Client: Which surface does this minibinder cover on its target, a papain-like cysteine peptidase from Acetobacter?

The target sequence is MDKIAVNTERFENIGDNCEFGFVKRALGDENGGLLRWARSSPQALIKGLNQRFEGLYAFENLSPFWDNVTQDTLYGFCFHTHMLSKNGQWCESEERRRELYRPEKEKIDYLVEKFMQRLADPSAIFVYKCNENIRHDDAEQLSQTLARHGRARLLAVRHTEDQSLIGHVRQEGAYLAGYLDHFAPYSQSDQFSPLWESVLGEALVAPRVTP

The 94-residue starting binder is SSDEAVKKLLQEVRKVTSQVYDAIKKYADKMTIEQMEKMIKILEELLKKLIDMKKNNPDLTDPQRFAITFFINMIEDLINRLEKLIKKRKKEQQ

Backbone model:
Amino acid sequence: MDKIAVNTERFENIGDNCEFGFVKRALGDENGGLLRWARSSPQALIKGLNQRFEGLYAFENLSPFWDNVTQDTLYGFCFHTHMLSKNGQWCESEERRRELYRPEKEKIDYLVEKFMQRLADPSAIFVYKCNENIRHDDAEQLSQTLARHGRARLLAVRHTEDQSLIGHVRQEGAYLAGYLDHFAPYSQSDQFSPLWESVLGEALVAPRVTP
Amino acid sequence: SSDEAVKKLLQEVRKVTSQVYDAIKKYADKMTIEQMEKMIKILEELLKKLIDMKKNNPDLTDPQRFAITFFINMIEDLINRLEKLIKKRKKEQQ
Repeated sequence: MDKIAVNTERFENIGDNCEFGFVKRALGDENGGLLRWARSSPQALIKGLNQRFEGLYAFENLSPFWDNVTQDTLYGFCFHTHMLSKNGQWCESEERRRELYRPEKEKIDYLVEKFMQRLADPSAIFVYKCNENIRHDDAEQLSQTLARHGRARLLAVRHTEDQSLIGHVRQEGAYLAGYLDHFAPYSQSDQFSPLWESVLGEALVAPRVTP
Repeated sequence: SSDEAVKKLLQEVRKVTSQVYDAIKKYADKMTIEQMEKMIKILEELLKKLIDMKKNNPDLTDPQRFAITFFINMIEDLINRLEKLIKKRKKEQQ
């Protein structure tokens, strides 16, 4: 057996749902990450990066979102949480929620530190996808924002019907664009395309533009 | 205010999507075609409201816009799941 395994440690999750987190799990990667199981928009990421995530996950800014998901209303990120909600209302008292919140905040603070360190790592590839496909202008702006913090790359992944693109990665302006035949539905994020591994493999060997 | 209208809509959407999601998970084999068609109709009405809210409100904050987009996609997926269940149930009744 001489197949080269995809080095998942180089990839950082920043997408709009848990799909890529499940992709990494299927490849044997259970490592944590600030946004691995979060839901992120390009606008939230740009704001977060520009402010170095200051104030992220402050208790007073967390709102019930859906079931085991809370939204940070300062930035817009959605995180999984033990502070359950039903029908738009918290299930637990404020006292109990503060008990659940405290270790979550500590973990978020630690992961923010690690995320910011990751931005300086030129071997790191930040992976963004959203089911509506990220717009070129948003991917360009996100890539430029990442570049203020180091030489880590952006891999923006889209779905397409163009067979010549599916499974492949190409340079599009300041970022790498990867293409798949489909994304997992929001309600079934673990039903991801098997072609993710091909896209990740191509991203790992994609040439860099030299100064 | 439009902020209150967004809050009210999202509150209703969270409630309905949670109930439909739970119903599919727990009762997919037991729901009648009529029950599932009624759920789809309710979801379609909410989907229209969410699309209209996104289109007609340029003052939405980024978190509000992201939440609306999330629920549009969630509702579309739930409708698709119900439609597949209805199709399967109709074949079983033949």

Consultant: It covers a patch of strands and loops. Binder helices 1 and 3 meet over the target's aromatic F65 and W66, and helix 3 also reaches two target loops, R39 to S41 and P185 to Q188. All structures and outcomes here are computed predictions, untested by experiment.

Client: What about Y21M with F66D? Binder Y21 rests against target W66, and binder F66 against target R39, S40 and S41.

Consultant: Predicted affinity is about unchanged, so the starting design remains the parent sequence, the one each variant is built from and compared with. M21 touches target W66 and S187, D66 only grazes the target, and binder N73 reaches target E132. Gains and losses may cancel.

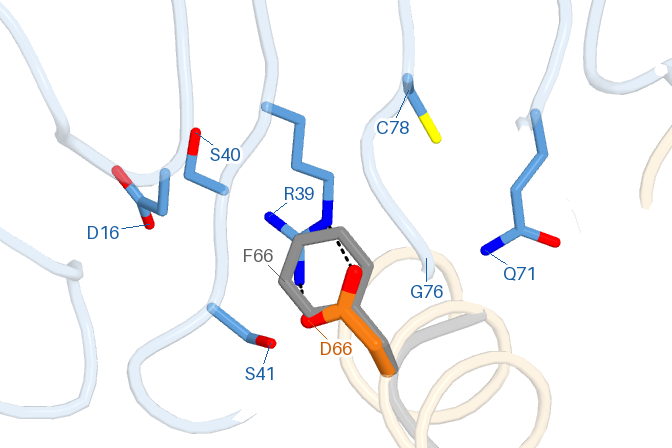
F66D near target R39, S40 and S41, with the old side chain gray, the new one orange and target residues blue. Throughout, dashed lines are the polar contacts of just the one model drawn; the text counts only contacts that most of the models share.

Client: And N73L with D77N, in helix 3? N73 touches target Y186, while D77 touches target P185 and hydrogen-bonds to the Y186 backbone.

Consultant: This variant scores about level with the parent sequence and is not kept. L73 brushes target S189 and N77 has no stable partner. The binder shifts, losing contacts with target Q43, Q71 and N87, but its E76 now bonds to the Y186 backbone, perhaps compensating.

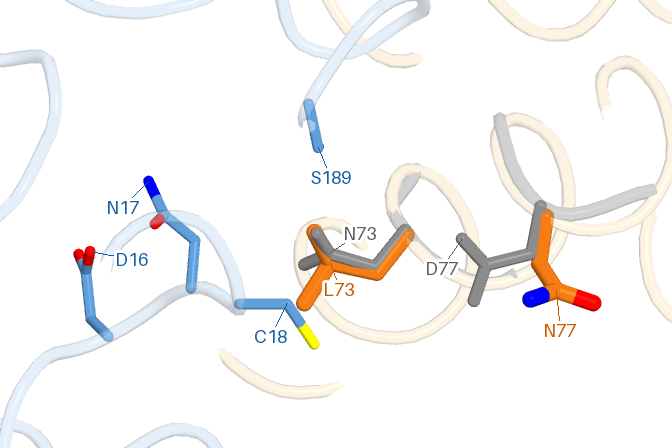
N73L and D77N near target D16, N17, C18 and S189, with the old binder overlaid on the new pose.

Client: What do D22N, F71H and R81K do? D22 has no lasting target contact, F71 lies on target F65 and W66, and R81 hydrogen-bonds to target S187 and touches Q188.

Consultant: Predicted binding is weaker. The binder cannot be placed reliably, so no contacts are available to explain which substitution matters.

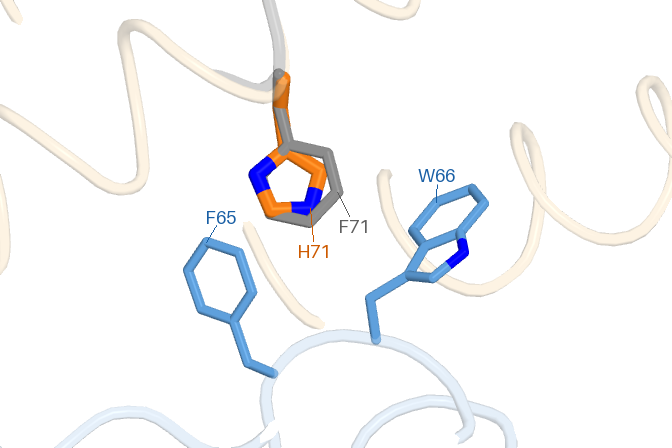
F71H beside target F65 and W66.

Client: Suppose F66Y is paired with R81F, changing the ring on the target's R39 loop and the arginine bonded to target S187?

Consultant: Predicted affinity falls, again without a dependable pose. Phenylalanine cannot form arginine's side-chain hydrogen bond, and tyrosine adds a hydroxyl to accommodate, but either explanation is conjecture.

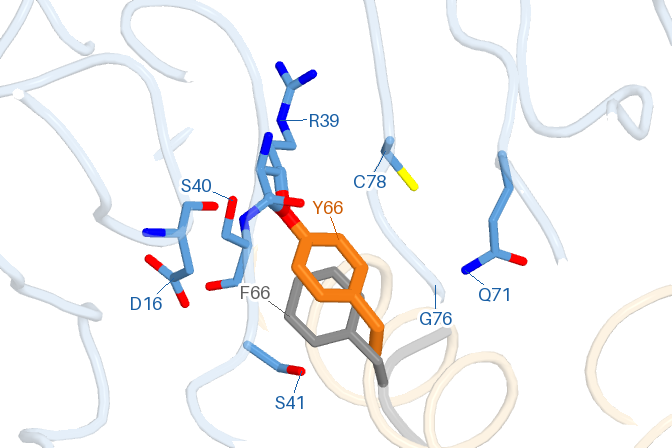
F66Y near target R39, S40, S41 and C78.

Client: How about R14Q and E83K? R14, in helix 1, lies against target F65 and W66 and hydrogen-bonds to the F65 backbone. E83, in helix 3, has no regular target partner.

Consultant: Predicted affinity rises sharply, and this becomes the parent sequence. Q14 bonds to the backbones of both target F65 and G88, while K83 stays unengaged. A shorter, neutral amide that both donates and accepts hydrogen bonds plausibly suits this gap, though a charge effect from E83K cannot be excluded.

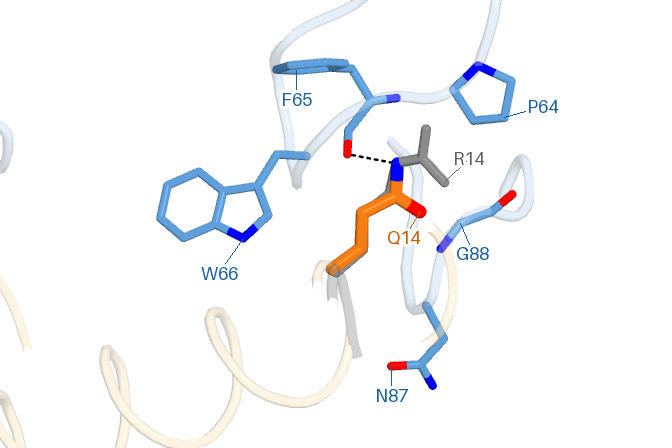
R14Q among target F65, W66, N87 and G88.

Client: What follows from Q14K, Y21W and D59N? Q14 makes those two backbone bonds, Y21 touches target W66, and D59 sits in a binder loop without steady target contact.

Consultant: Predicted binding is much weaker. K14 bonds to the target P64 backbone and merely touches F65 and G88. W21 stays on W66 and N59 remains free. Losing the double link probably outweighs two gains: a hydrogen bond from binder Q11 to target N87, and a salt bridge from binder K54 to target E132.

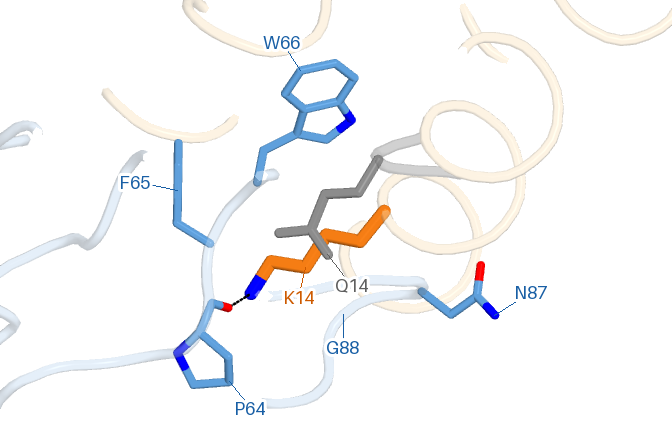
Q14K near target P64, F65 and G88.

Client: And T17I with S18Q, in helix 1? T17 hydrogen-bonds to target W66, which S18 just skims.

Consultant: The pair is predicted to diminish binding. I17 leans on W66, and Q18 still only skims it. Isoleucine lacks threonine's hydroxyl, so the missing hydrogen bond may be the cost.

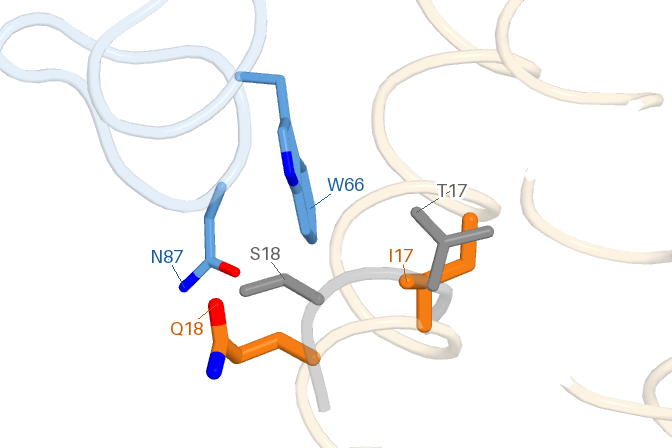
T17I and S18Q beside target W66 and N87.

Client: What about S18M with D77L? S18 hardly meets target W66, whereas D77 now lies along target P185 to S187, bonding to the backbone and side chain of S187.

Consultant: Predicted affinity decreases steeply, and no reliable pose emerges. Leucine's side chain cannot accept those hydrogen bonds, a plausible cause, although S18M may contribute.

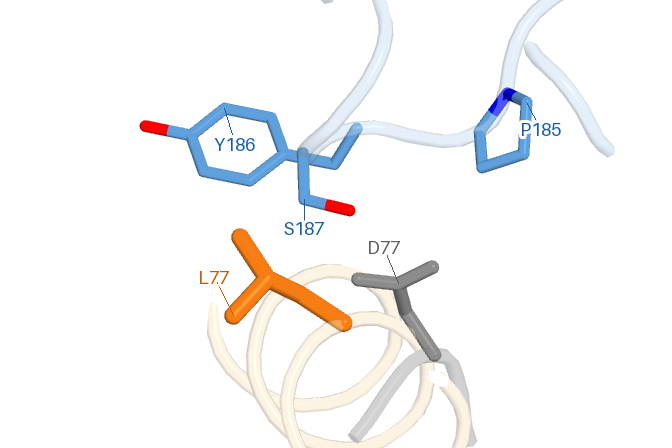
D77L beside target P185, Y186 and S187.

Client: How do A5K, Q14R and F71Q fare? A5, in helix 1, has no stable target contact, Q14 links target F65 and G88, and F71 covers target F65 and W66.

Consultant: The variant scores far below the parent sequence. K5 is unengaged, R14 bonds to the target P64 and F65 backbones but not G88, and Q71 only grazes the aromatic pair. Binder T17 also loses its bond to W66. The broken G88 link is a suspect, but the three effects are not separated.

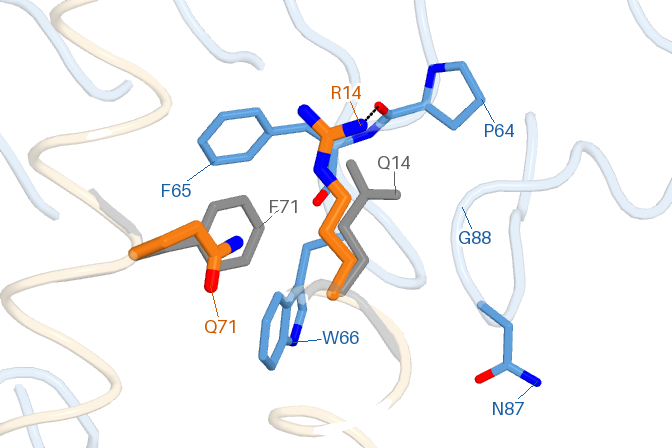
Q14R and F71Q near target P64, F65, W66 and G88.

Client: And A5K and Q14R with F71L instead, starting from those same contacts?

Consultant: Predicted binding is again much weaker. R14 bonds only to target F65, L71 brushes target W66, and the T17 bond disappears, although binder N73 and M74 gain contacts with target Y186. Polar and hydrophobic replacements at 71 fare alike, which suggests a shared cause, perhaps Q14R.

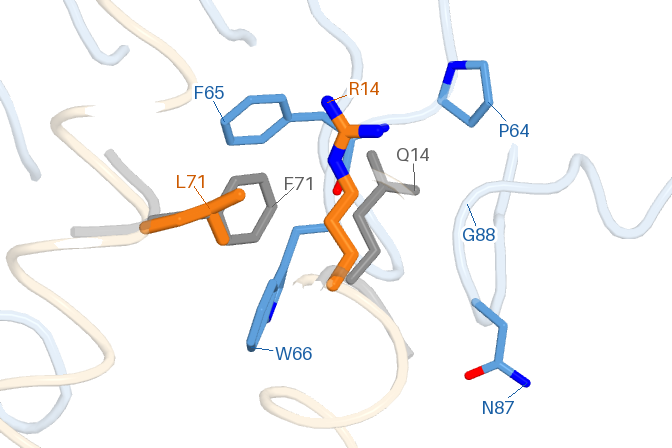
Q14R and F71L near target P64, F65, W66 and G88.

Client: What of P63A with D77T? P63, in helix 3, touches target T73 and G76, and its backbone bonds to target Q71. D77 holds the target's P185 to S187 stretch.

Consultant: Predicted affinity falls a long way, and the binder's placement is uncertain. Alanine offers less surface than proline's ring, and threonine lacks aspartate's carboxylate, so two attachment points may loosen together.

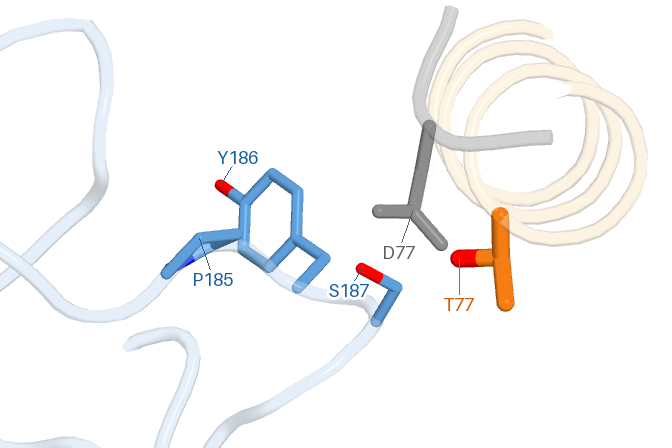
D77T beside target P185, Y186 and S187.

Client: What happens with K55A in helix 2 and E76K in helix 3? Neither old residue contacts the target consistently.

Consultant: Predicted affinity increases, and both substitutions join the parent sequence. A55 has no target partner and K76 only brushes target E132, so direct contacts explain little. Replacing a negative charge with a positive one near that glutamate may help.

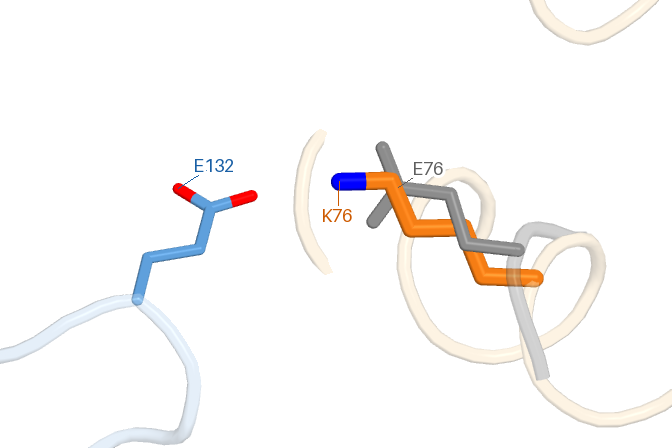
E76K near target E132.

Client: And D62H with R81D? D62 touches target Q43, and R81 at this stage touches target Q188.

Consultant: This scores below the parent sequence. H62 keeps Q43 and hydrogen-bonds to target S41, D81 bonds to target S187, and a few contacts appear elsewhere. However, binder D77 loses a hydrogen bond and its packing with S187. The two nearby aspartates may repel each other or compete for that serine.

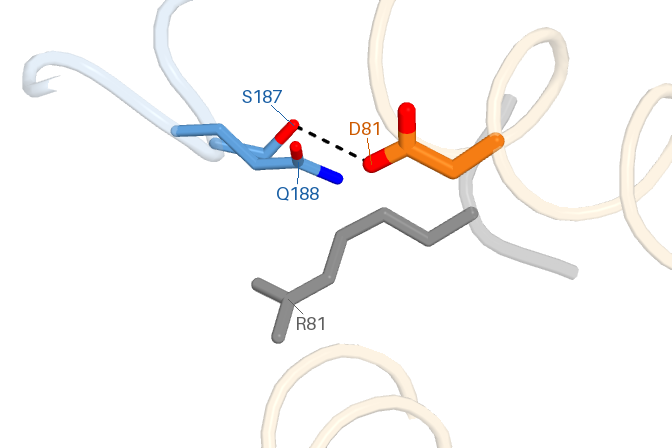
R81D beside target S187 and Q188.

Client: How about K54R, F71Q and I75S? K54, in helix 2, forms a salt bridge with target E132, F71 lies on target F65 and W66, and I75 has no persistent target contact.

Consultant: Together they are predicted to boost binding, and all three are carried forward. R54 keeps the salt bridge, Q71 only skims W66, and S75 stays unengaged. The contacts do not explain the gain, though arginine's broad charged group may pair better with glutamate. F71 appears dispensable here, which strengthens the earlier suspicion of Q14R.

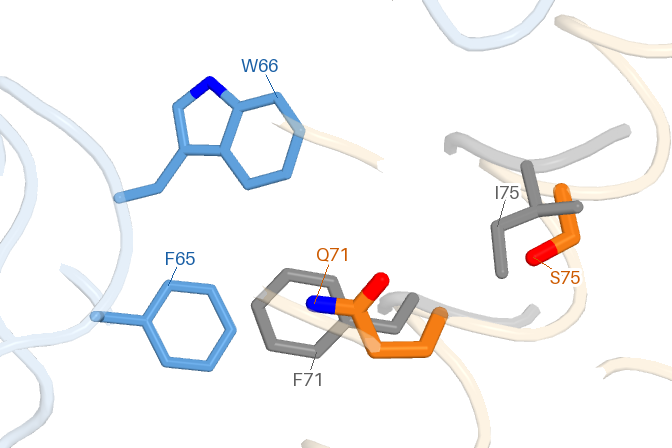
F71Q and I75S with target F65 and W66.

Client: What do F66M and D77T give? F66 lies against target R39, S40, S41 and C78. D77 touches target P185 and Y186 and bonds to the backbone and side chain of S187.

Consultant: Predicted binding is far weaker. M66 touches target S40, S41 and G76 but loses R39 and C78, and T77 bonds only to the Y186 backbone. Binder M74 loses Y186, and binder R81 its bond to S187. Both variants containing D77T fare badly, suggesting that the S187 bonds matter in this pose, though neither isolates it.

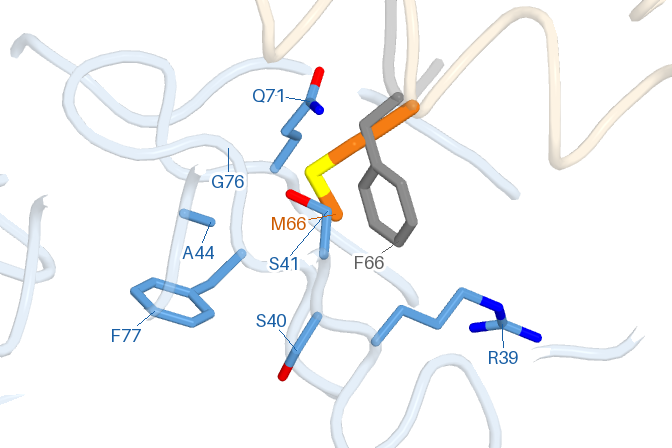
F66M near target R39, S40, S41 and G76.

Client: Which design comes out best overall?

Consultant: The one carrying R14Q, K54R, K55A, F71Q, I75S, E76K and E83K. Its predicted affinity is far above that of the start, and its interface is modelled with confidence.

Its sequence is SSDEAVKKLLQEVQKVTSQVYDAIKKYADKMTIEQMEKMIKILEELLKKLIDMRANNPDLTDPQRFAITFQINMSKDLINRLKKLIKKRKKEQQ

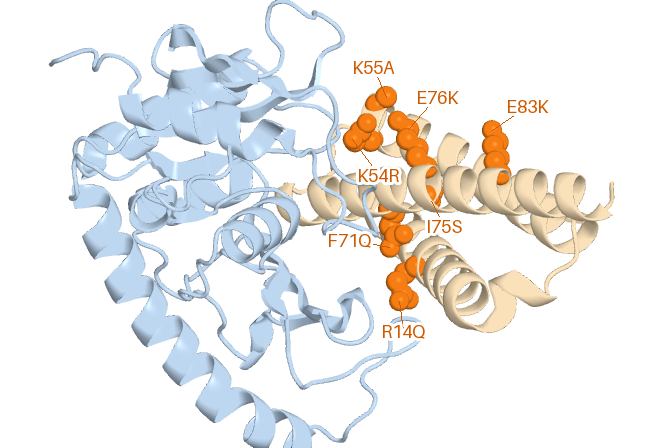
The whole final complex, with the target pale blue, the binder pale orange and side chains that differ from the start as orange spheres.

Client: So what does this target want from a binder?

Consultant: The predictions favor a largely hydrophobic center, with binder T17, Y21, A67, F70 and M74 covering target F65, W66 and Y186, although A67, F70 and M74 are never varied. On one side, binder P63 meets target Q71, T73 and G76, and binder F66 covers the R39 loop, where no variant with a replacement improves on phenylalanine. On the other, binder D77 and R81 hydrogen-bond to target S187.

They also favor positive charge near target E132, as with binder R54 and K76, and glutamine at binder position 14. That glutamine arrives with the largest gain, bridging the target F65 and G88 backbones, though those bonds are not among the final model's steady contacts.

The predictions argue against lysine or arginine at binder position 14, isoleucine at 17, leucine or threonine at 77, and replacing R81. Asparagine at 77 is tolerated in a shifted pose, and position 71 need not be aromatic. Because every variant combines substitutions, each single-position preference remains an inference.